# Nanobody mutants against UPF0235 protein HQN60_08610 from Deefgea

Target sequence: MAHNRWFTQNGTTLTLRLHVQASGKKTECIGYYGDALKIRVATPPVSHKMNVCLVTWLADQFGVRPQQVGLNSGENSQNKVFTITGSKVSPEKLNPA

Starting nanobody, numbered sequentially along the chain: QVQLQESGGGLVQAGGSLRLSCAASERTDYLFAMGWFRQAPGREREFLAQIRLFDGITYYAESVKDRTTISRDNAKNTVYLEMNNLNADDTGIYFCAATLFNGVGNSKYYQYWGQGTQVTVSS

Folding the sequences together gives this model.
């Protein structure tokens, strides 16, 4: 259970592994990429814009304030790791169908 | 994009205290944390303190933790730094900074910086 492919949970903290692509019409899950959830982000391919968009989108998906979402790695990479603290929403809700 | 502005610098007597403010010009809702750094002439930027914005948890550099307090006022989008028992080694430019990163103590984690405010400690 703690070894779910794209997320892990330790106490009240979720750790999410994402693979991101810019230039979508909307921000959405579009599949898996290895051990990551694949997200198309509705921004130009500019690192700070993508990261801000991801913070706000994840906060909305997990029912938390954006300040509860932190970037752990991958500021300038397609492969990003985020933490979310205090969510009661299961990450499995985002699993691609 | 958030802009940060420090205030409260100036000349302080040795043994005295500083109290700095950092006002954010607009929304801080996407920021993970804010913090303070300082830089003495000819030296690299030194981490002083960080406050995590969603719950107020604080982190301090070991060298200053016993005399330093970081705090915030969410209603005013303002973060404060207090430091007591100042000495000449505390002279420098003090910077407010903000980050999206869940990381502490390194200037590389911070994406947004104020222009800095000079603090000069006289003996």
């Amino acid at each position: 259970m703690a070894h779910n492919r794209w997320f892990t949970q330790n106490g009240t903290t979720l750790t999410l592994r994402l693979h991101v692509q810019a230039s979508g019409k909307k921000t959405e899950c579009i599949g898996y990429y290895g051990d990551a959830l694949k997200i198309r982000v509705a921004t130009p391919p500019v690192s700070h814009k993508m990261n801000v968009c991801l913070v706000t989108w994840l906060a909305d998906q997990f029912g938390v304030r954006p300040q509860q979402v932190g970037l752990n790695s991958g500021e300038n990479s397609q492969n990003k790791v985020f933490t979310i603290t205090g969510s009661k929403v299961s990450p499995e809700k985002l699993n691609p169908a | 994009q958030v802009q940060l502005q420090e205030s409260g610098g100036g000349l302080v007597q040795a043994g005295g205290s500083l109290r700095l403010s950092c006002a954010a010009s607009e929304r801080t809702d996407y920021l993970f944390a804010m913090g303070w750094f300082r830089q003495a002439p000819g030296r690299e930027r030194e981490f002083l303190a960080q406050i995590r914005l969603f719950d107020g948890i604080t982190y301090y550099a070991e060298s200053v933790k016993d005399r330093t307090t970081i705090s915030r006022d969410n209603a005013k989008n303002t973060v404060y730094l207090e430091m007591n028992n100042l000495n000449a080694d505390d002279t420098g430019i003090y910077f407010c900074a903000a980050t999206l990163f869940n990381g502490v103590g390194n200037s590389k984690y911070y994406q947004y910086w104020g222009q800095g405010t000079q603090v000069t400690v006289s003996s």

All structures and outcomes here are model predictions, and none has been tested experimentally.

## CDR1 and CDR3 along the target strand

Assessed Phe32Leu with Phe101Leu; the binder is predicted to fall far short of the current lead, which is the starting design. In the lead, Phe32 of CDR1 rests on target Val69 and Gly70, while Phe101 of CDR3 covers target Leu71, Asn72 and Glu75. The mutant has no reliable docked position. Leucine is hydrophobic but lacks a flat ring, which may matter over the exposed backbone at Gly70, though either mutation could be responsible.

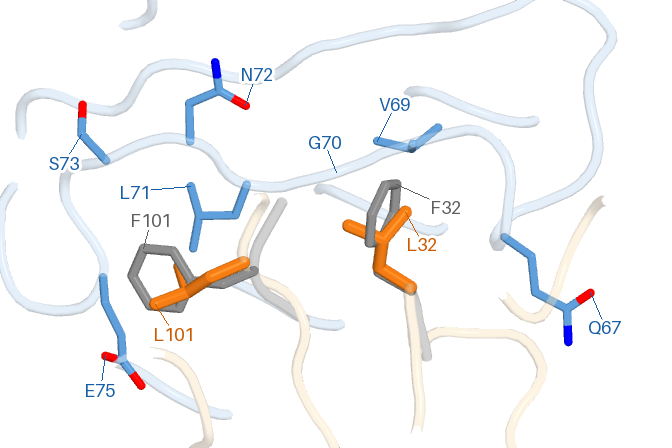
Phe32Leu and Phe101Leu near target Val69, Gly70, Leu71, Asn72 and Glu75, with old side chains gray, new ones orange and target residues blue. Each close-up shows one of several predicted models, with close polar atoms joined by dashes; the text goes by what most predictions agree on, which may be fewer bonds.

The Leu31Phe, Asn102Asp mutant is expected to bind the target about as well as the current lead. CDR1 position 31 only grazes target Gln67 with either side chain. In CDR3, Asp102 keeps the backbone hydrogen bond to target Leu71 but trades the asparagine's packing on Gly70 and hydrogen bond to Asn72 for a hydrogen bond to Thr83. Binder Thr28 also loses its backbone hydrogen bond to Gln67. The gains and losses may roughly cancel, and the lead stays as it is.

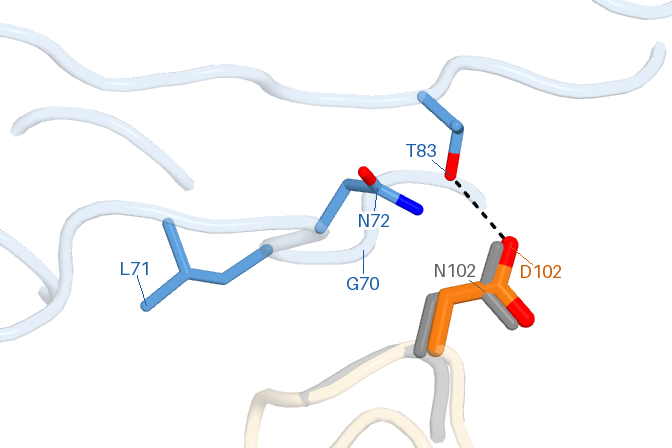
Asn102Asp beside target Gly70, Leu71, Asn72 and Thr83.

Under Phe54Ile and Phe101Tyr, predicted affinity drops sharply. Phe54 of CDR2 normally lies against target Gln67, Gln68 and Thr85, a surface that the shorter, branched isoleucine may cover poorly. Tyrosine keeps the ring at 101 and adds a hydroxyl that needs water or a polar partner. The model cannot place this mutant with confidence, and the two effects cannot be separated.

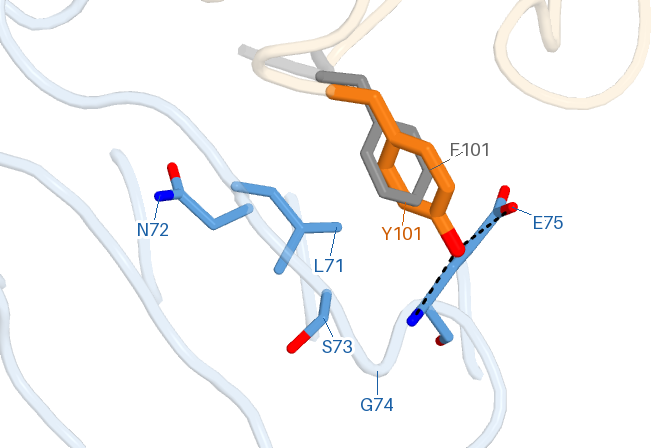
Phe101Tyr beside the target stretch from Leu71 to Glu75.

Assessed Phe32Leu with Phe101Trp; the modelled binder badly underperforms the current lead. No dependable complex emerges. Position 101 is now larger where the first mutant made it smaller, yet the result is the same. Their shared loss of the Phe32 ring over target Val69 and Gly70 is a plausible cause, although tryptophan could also be too bulky beside Leu71.

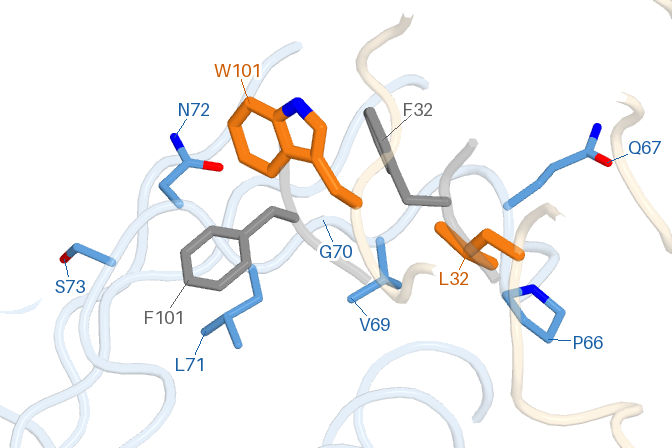
Phe32Leu and Phe101Trp near target Val69, Gly70, Leu71 and Asn72.

## CDR1 and CDR2 around target Gln67

The Leu31Gly mutant is predicted to bind far less avidly than the current lead. Binder Leu31 hardly reaches target Gln67, so direct contacts do not explain why the binding mode becomes uncertain. Glycine removes the side chain and frees the backbone, which may loosen the loop that presents binder Tyr30 and Phe32. A residue can evidently matter to the prediction while making little contact.

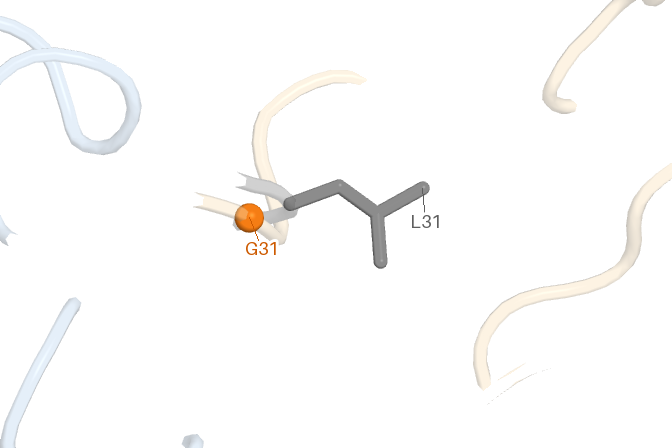
Leu31Gly, with no target residue close enough to be drawn.

Under Leu53Gly and Phe54Val, computed affinity falls steeply. In the lead, these CDR2 neighbours both press on target Gln67, and Phe54 extends to Gln68 and Thr85. Glutamine and threonine are polar, but their carbon atoms offer surface for hydrophobic packing. Shrinking both binder residues probably removes much of that cover, and the mutant finds no convincing pose.

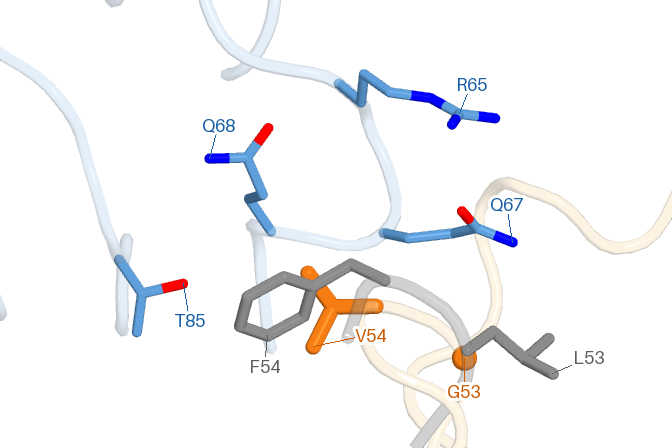
Leu53Gly and Phe54Val facing target Arg65, Gln67, Gln68 and Thr85.

Assessed Leu31Phe with Leu53Pro; the binder is expected to do much worse than the current lead. Its placement on the target is unreliable. Phe31 is tolerated in the earlier pairing with Asp102, so suspicion falls on proline. It replaces the leucine that leans on target Gln67 and restricts the backbone immediately before binder Phe54, possibly distorting CDR2.

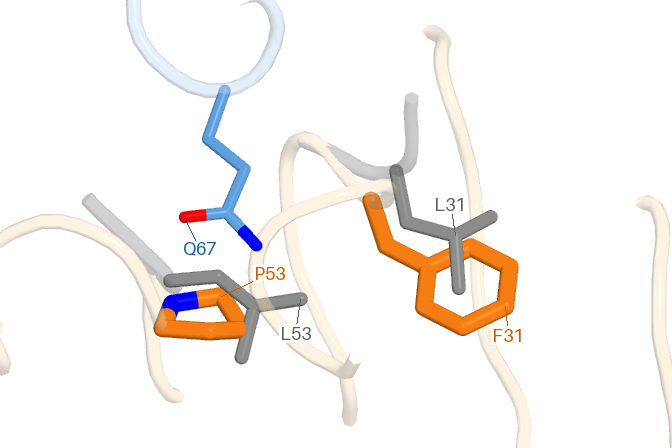
Leu31Phe and Leu53Pro near target Gln67, with the mutant laid onto the lead's pose.

The Leu31Gly, Phe101His mutant is expected to bind much more weakly than the current lead. Again the model settles on no trustworthy arrangement. Histidine offers a smaller, more polar ring to the nonpolar side chain of target Leu71. However, Gly31 alone already produces a loss of this kind, so the mutant says little about histidine.

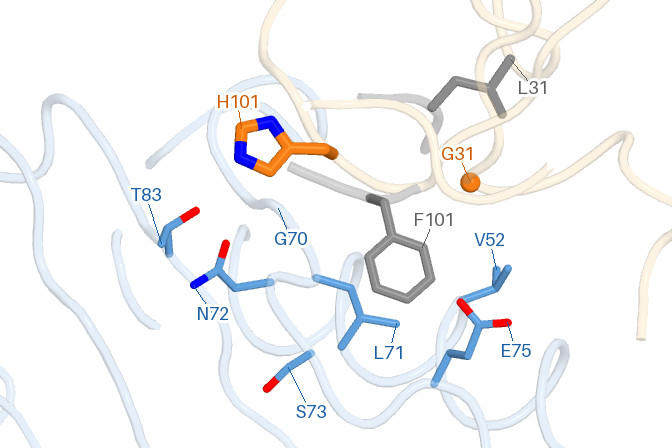
Leu31Gly and Phe101His, with nearby target residues including Leu71, Asn72 and Glu75.

Under Leu31Asn and Phe101Val, predicted affinity moves far downward. Asparagine puts a small polar group at 31, while valine has much less reach than phenylalanine toward target Leu71, Asn72 and Glu75. No well-defined complex remains to inspect. The result fits a preference for a sizeable hydrophobic residue at binder position 31, but the valine could account for it too.

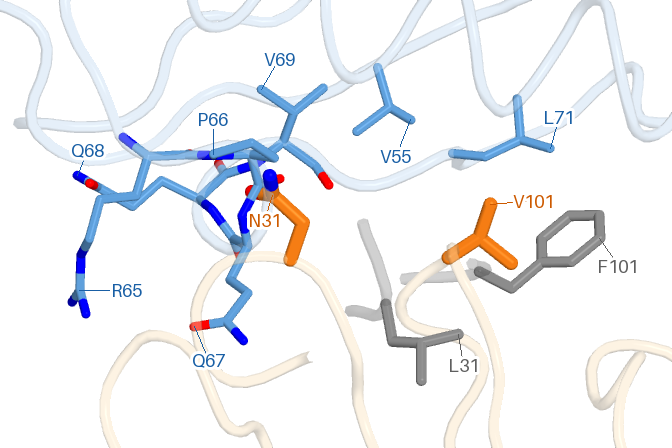
Leu31Asn and Phe101Val laid onto the lead's pose, with target residues including Gln67, Val69 and Leu71.

Assessed Phe54Leu; in the prediction, the binder trails the current lead by a wide margin. This single mutation is enough to leave the docking uncertain. Leucine preserves hydrophobicity, so the patch formed by target Gln67, Gln68 and Thr85 seems to need the breadth or flatness of a ring. That would also fit the earlier mutants carrying isoleucine or valine here.

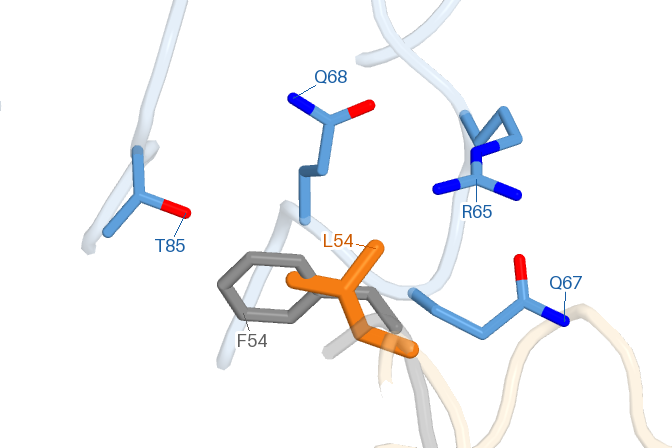
Phe54Leu against target Arg65, Gln67, Gln68 and Thr85.

## The target helix and the neighbouring strand

The Leu100Ile mutant is predicted to bind the target more avidly than the current lead. Like leucine, Ile100 in CDR3 packs against target Asn51 and forms a backbone hydrogen bond with Leu71, and it now packs against Leu71 as well. Binder Gln111 stops packing on target Glu75. Isoleucine branches next to the backbone and favors an extended conformation, which may suit a residue pairing with a target strand. This mutant becomes the lead.

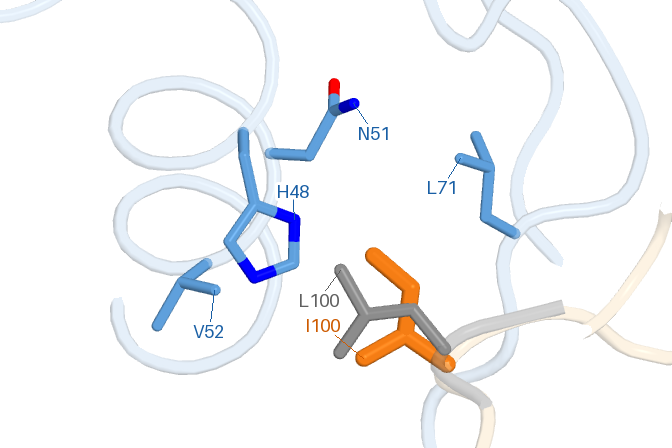
Leu100Ile among target His48, Asn51, Val52 and Leu71.

Under Tyr30Phe and Phe101Ile, predicted affinity moves upward. Phe30 in CDR1 keeps the tyrosine's contact with Val52 on the target helix, shedding a hydroxyl that may be unhelpful beside that nonpolar residue. Ile101 takes over the packing on target Leu71 and Glu75, so a ring is not essential there. Nearby, binder Asn102 gains packing on Asn72 and Gln111 gains a hydrogen bond to Glu75, while Ile100 loses its packing on Leu71. Neither mutation can be credited alone, and both join Ile100 in the new lead.

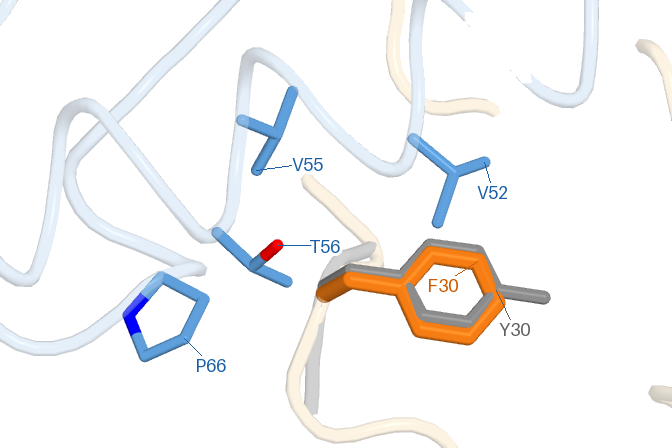
Tyr30Phe beside target Val52, Val55, Thr56 and Pro66.

## Contacts across all three CDRs

Assessed Phe32Ile with Phe54Val; the binder is computed to lag far behind the current lead. It loses both the ring over target Val69 and Gly70 and the ring against Gln67, Gln68 and Thr85, and has no credible pose. Small branched side chains probably cover these surfaces poorly. Given the earlier result for Phe54Leu, the mutation at 54 might be sufficient by itself.

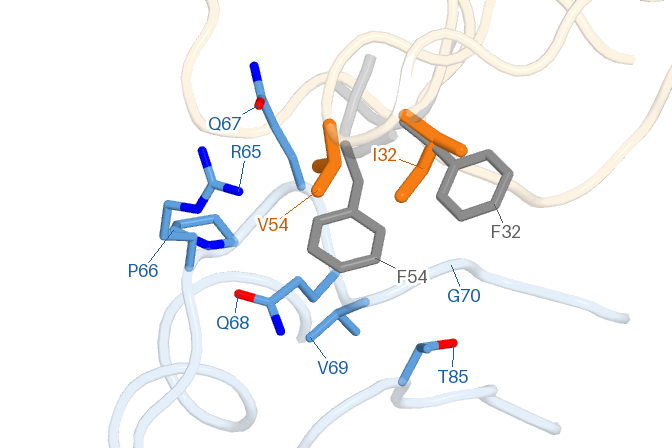
Phe32Ile and Phe54Val laid onto the lead's pose, near target Gln67, Gln68, Val69, Gly70 and Thr85.

The Ile101Val, Tyr112Phe mutant is predicted to bind less avidly than the current lead. One carbon shorter than isoleucine, Val101 only brushes target Leu71 and Glu75. In the lead, Tyr112 of CDR3 packs on target His48 and hydrogen-bonds to it, whereas Phe112 has no hydroxyl and keeps no stable contact. Elsewhere, binder Phe54 exchanges its packing on Thr85 for Arg65, and Gln111 gains packing on Glu75. Both mutations thin out local contacts, so either may contribute to the decline.

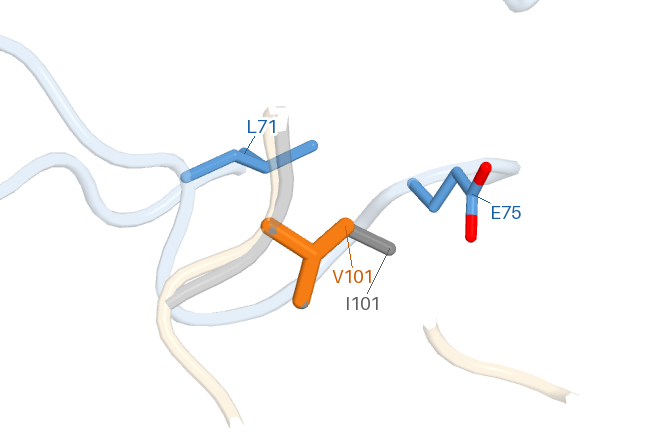
Ile101Val beside target Leu71 and Glu75.

Under the two reversions Phe30Tyr and Ile100Leu, modelled affinity drops a long way. Tyr30 still sits on target Val52, and Leu100 still packs on Asn51 and hydrogen-bonds through its backbone to Leu71. These unchanged contacts do not explain the loss. It agrees with the earlier advantage of isoleucine at 100 and suggests that Ile101 cannot sustain the lead's performance alone, but the hydroxyl's share at 30 remains unknown.

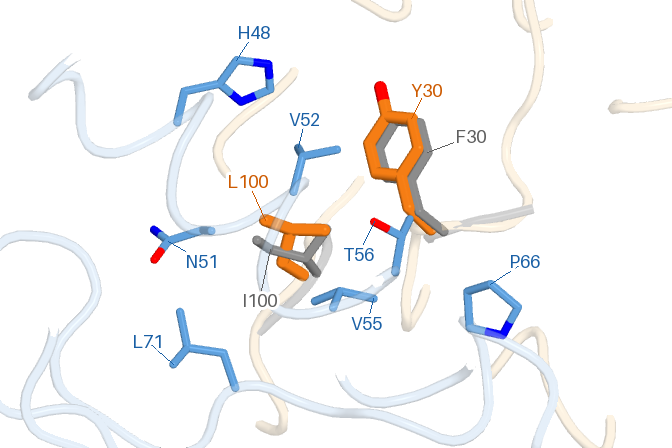
Phe30Tyr and Ile100Leu near target Asn51, Val52, Val55 and Leu71.

Assessed Phe30Trp with Tyr112Leu; the binder is predicted to perform far below the current lead. The larger Trp30 ring still packs on target Val52 without picking up another partner. Leu112 can supply neither an aromatic face nor a hydrogen bond to target His48, and it makes no lasting contact. Losing His48 is a plausible cause, as with Phe112, though a poor tryptophan fit may add to it.

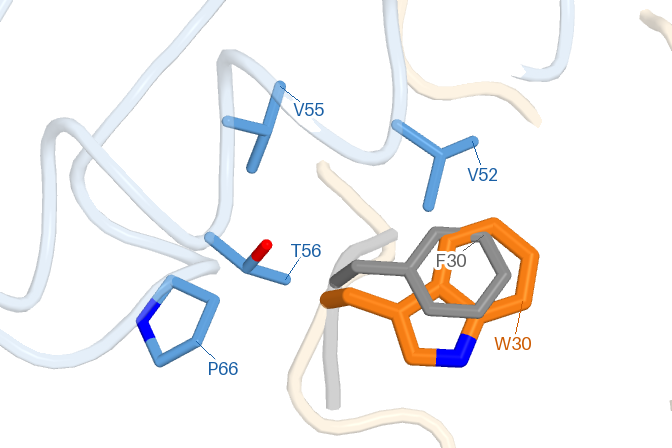
Phe30Trp beside target Val52, Val55, Thr56 and Pro66.

The Ile100Trp, Asn102Lys mutant is expected to bind far less avidly than the current lead. In the lead, both CDR3 positions form backbone hydrogen bonds with target Leu71, and Asn102 also packs on Gly70 and Asn72 and hydrogen-bonds to the latter. The mutant cannot be docked with any certainty. Tryptophan may crowd the space by target Asn51, and the long, charged lysine may be a poor substitute for a compact amide. Either could disturb the backbone pairing.

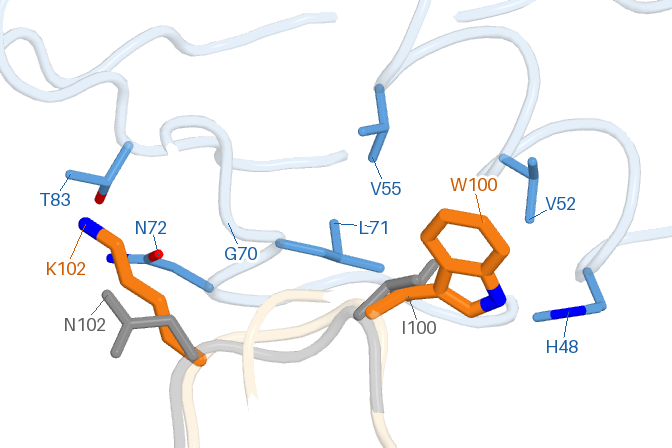
Ile100Trp and Asn102Lys laid onto the lead's pose, near target His48, Val52, Gly70, Leu71 and Asn72.

## The interface as a whole

The best design carries Tyr30Phe, Leu100Ile and Phe101Ile. It is predicted to bind far better than the starting nanobody, and its interface is modelled with confidence.

Final sequence: QVQLQESGGGLVQAGGSLRLSCAASERTDFLFAMGWFRQAPGREREFLAQIRLFDGITYYAESVKDRTTISRDNAKNTVYLEMNNLNADDTGIYFCAATIINGVGNSKYYQYWGQGTQVTVSS

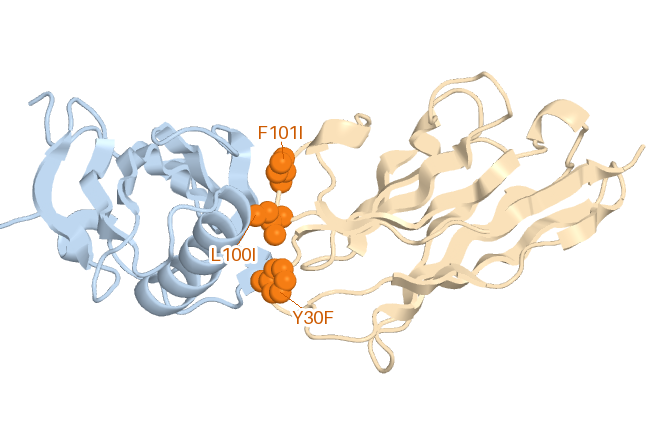
The final complex, with the target pale blue, the binder pale orange and the side chains that differ from the start as orange spheres.

The predictions favor a binder anchored by backbone hydrogen bonds, from Asp29 to target Gln67 and from positions 100 and 102 to target Leu71. In CDR3 they prefer isoleucine to leucine at 100, against target Asn51. The best design also has isoleucine at 101, long enough to reach Leu71 and Glu75. A short polar residue suits 102, where asparagine is retained and aspartate appears tolerated. Gln111 and Tyr112 supply hydrogen bonds to target Glu75 and His48, respectively.

In CDR1 and CDR2, the predictions favor phenylalanine at 30 on target Val52, at 32 over Val69 and Gly70, and at 54 against Gln67, Gln68 and Thr85. The evidence is most direct at 54, since 30 and 32 change only alongside other mutations. Leucine is retained at 53, against Gln67, and a sizeable hydrophobic residue seems useful at 31 despite its slight contact.

The clearest things to avoid are glycine at 31 and an aliphatic replacement for Phe54. On the weaker evidence of paired mutations, the predictions also discourage removing the ring at 32, placing glycine or proline at 53, shortening 101 to valine, putting tryptophan at 30 or 100 or lysine at 102, and giving up the tyrosine that holds target His48.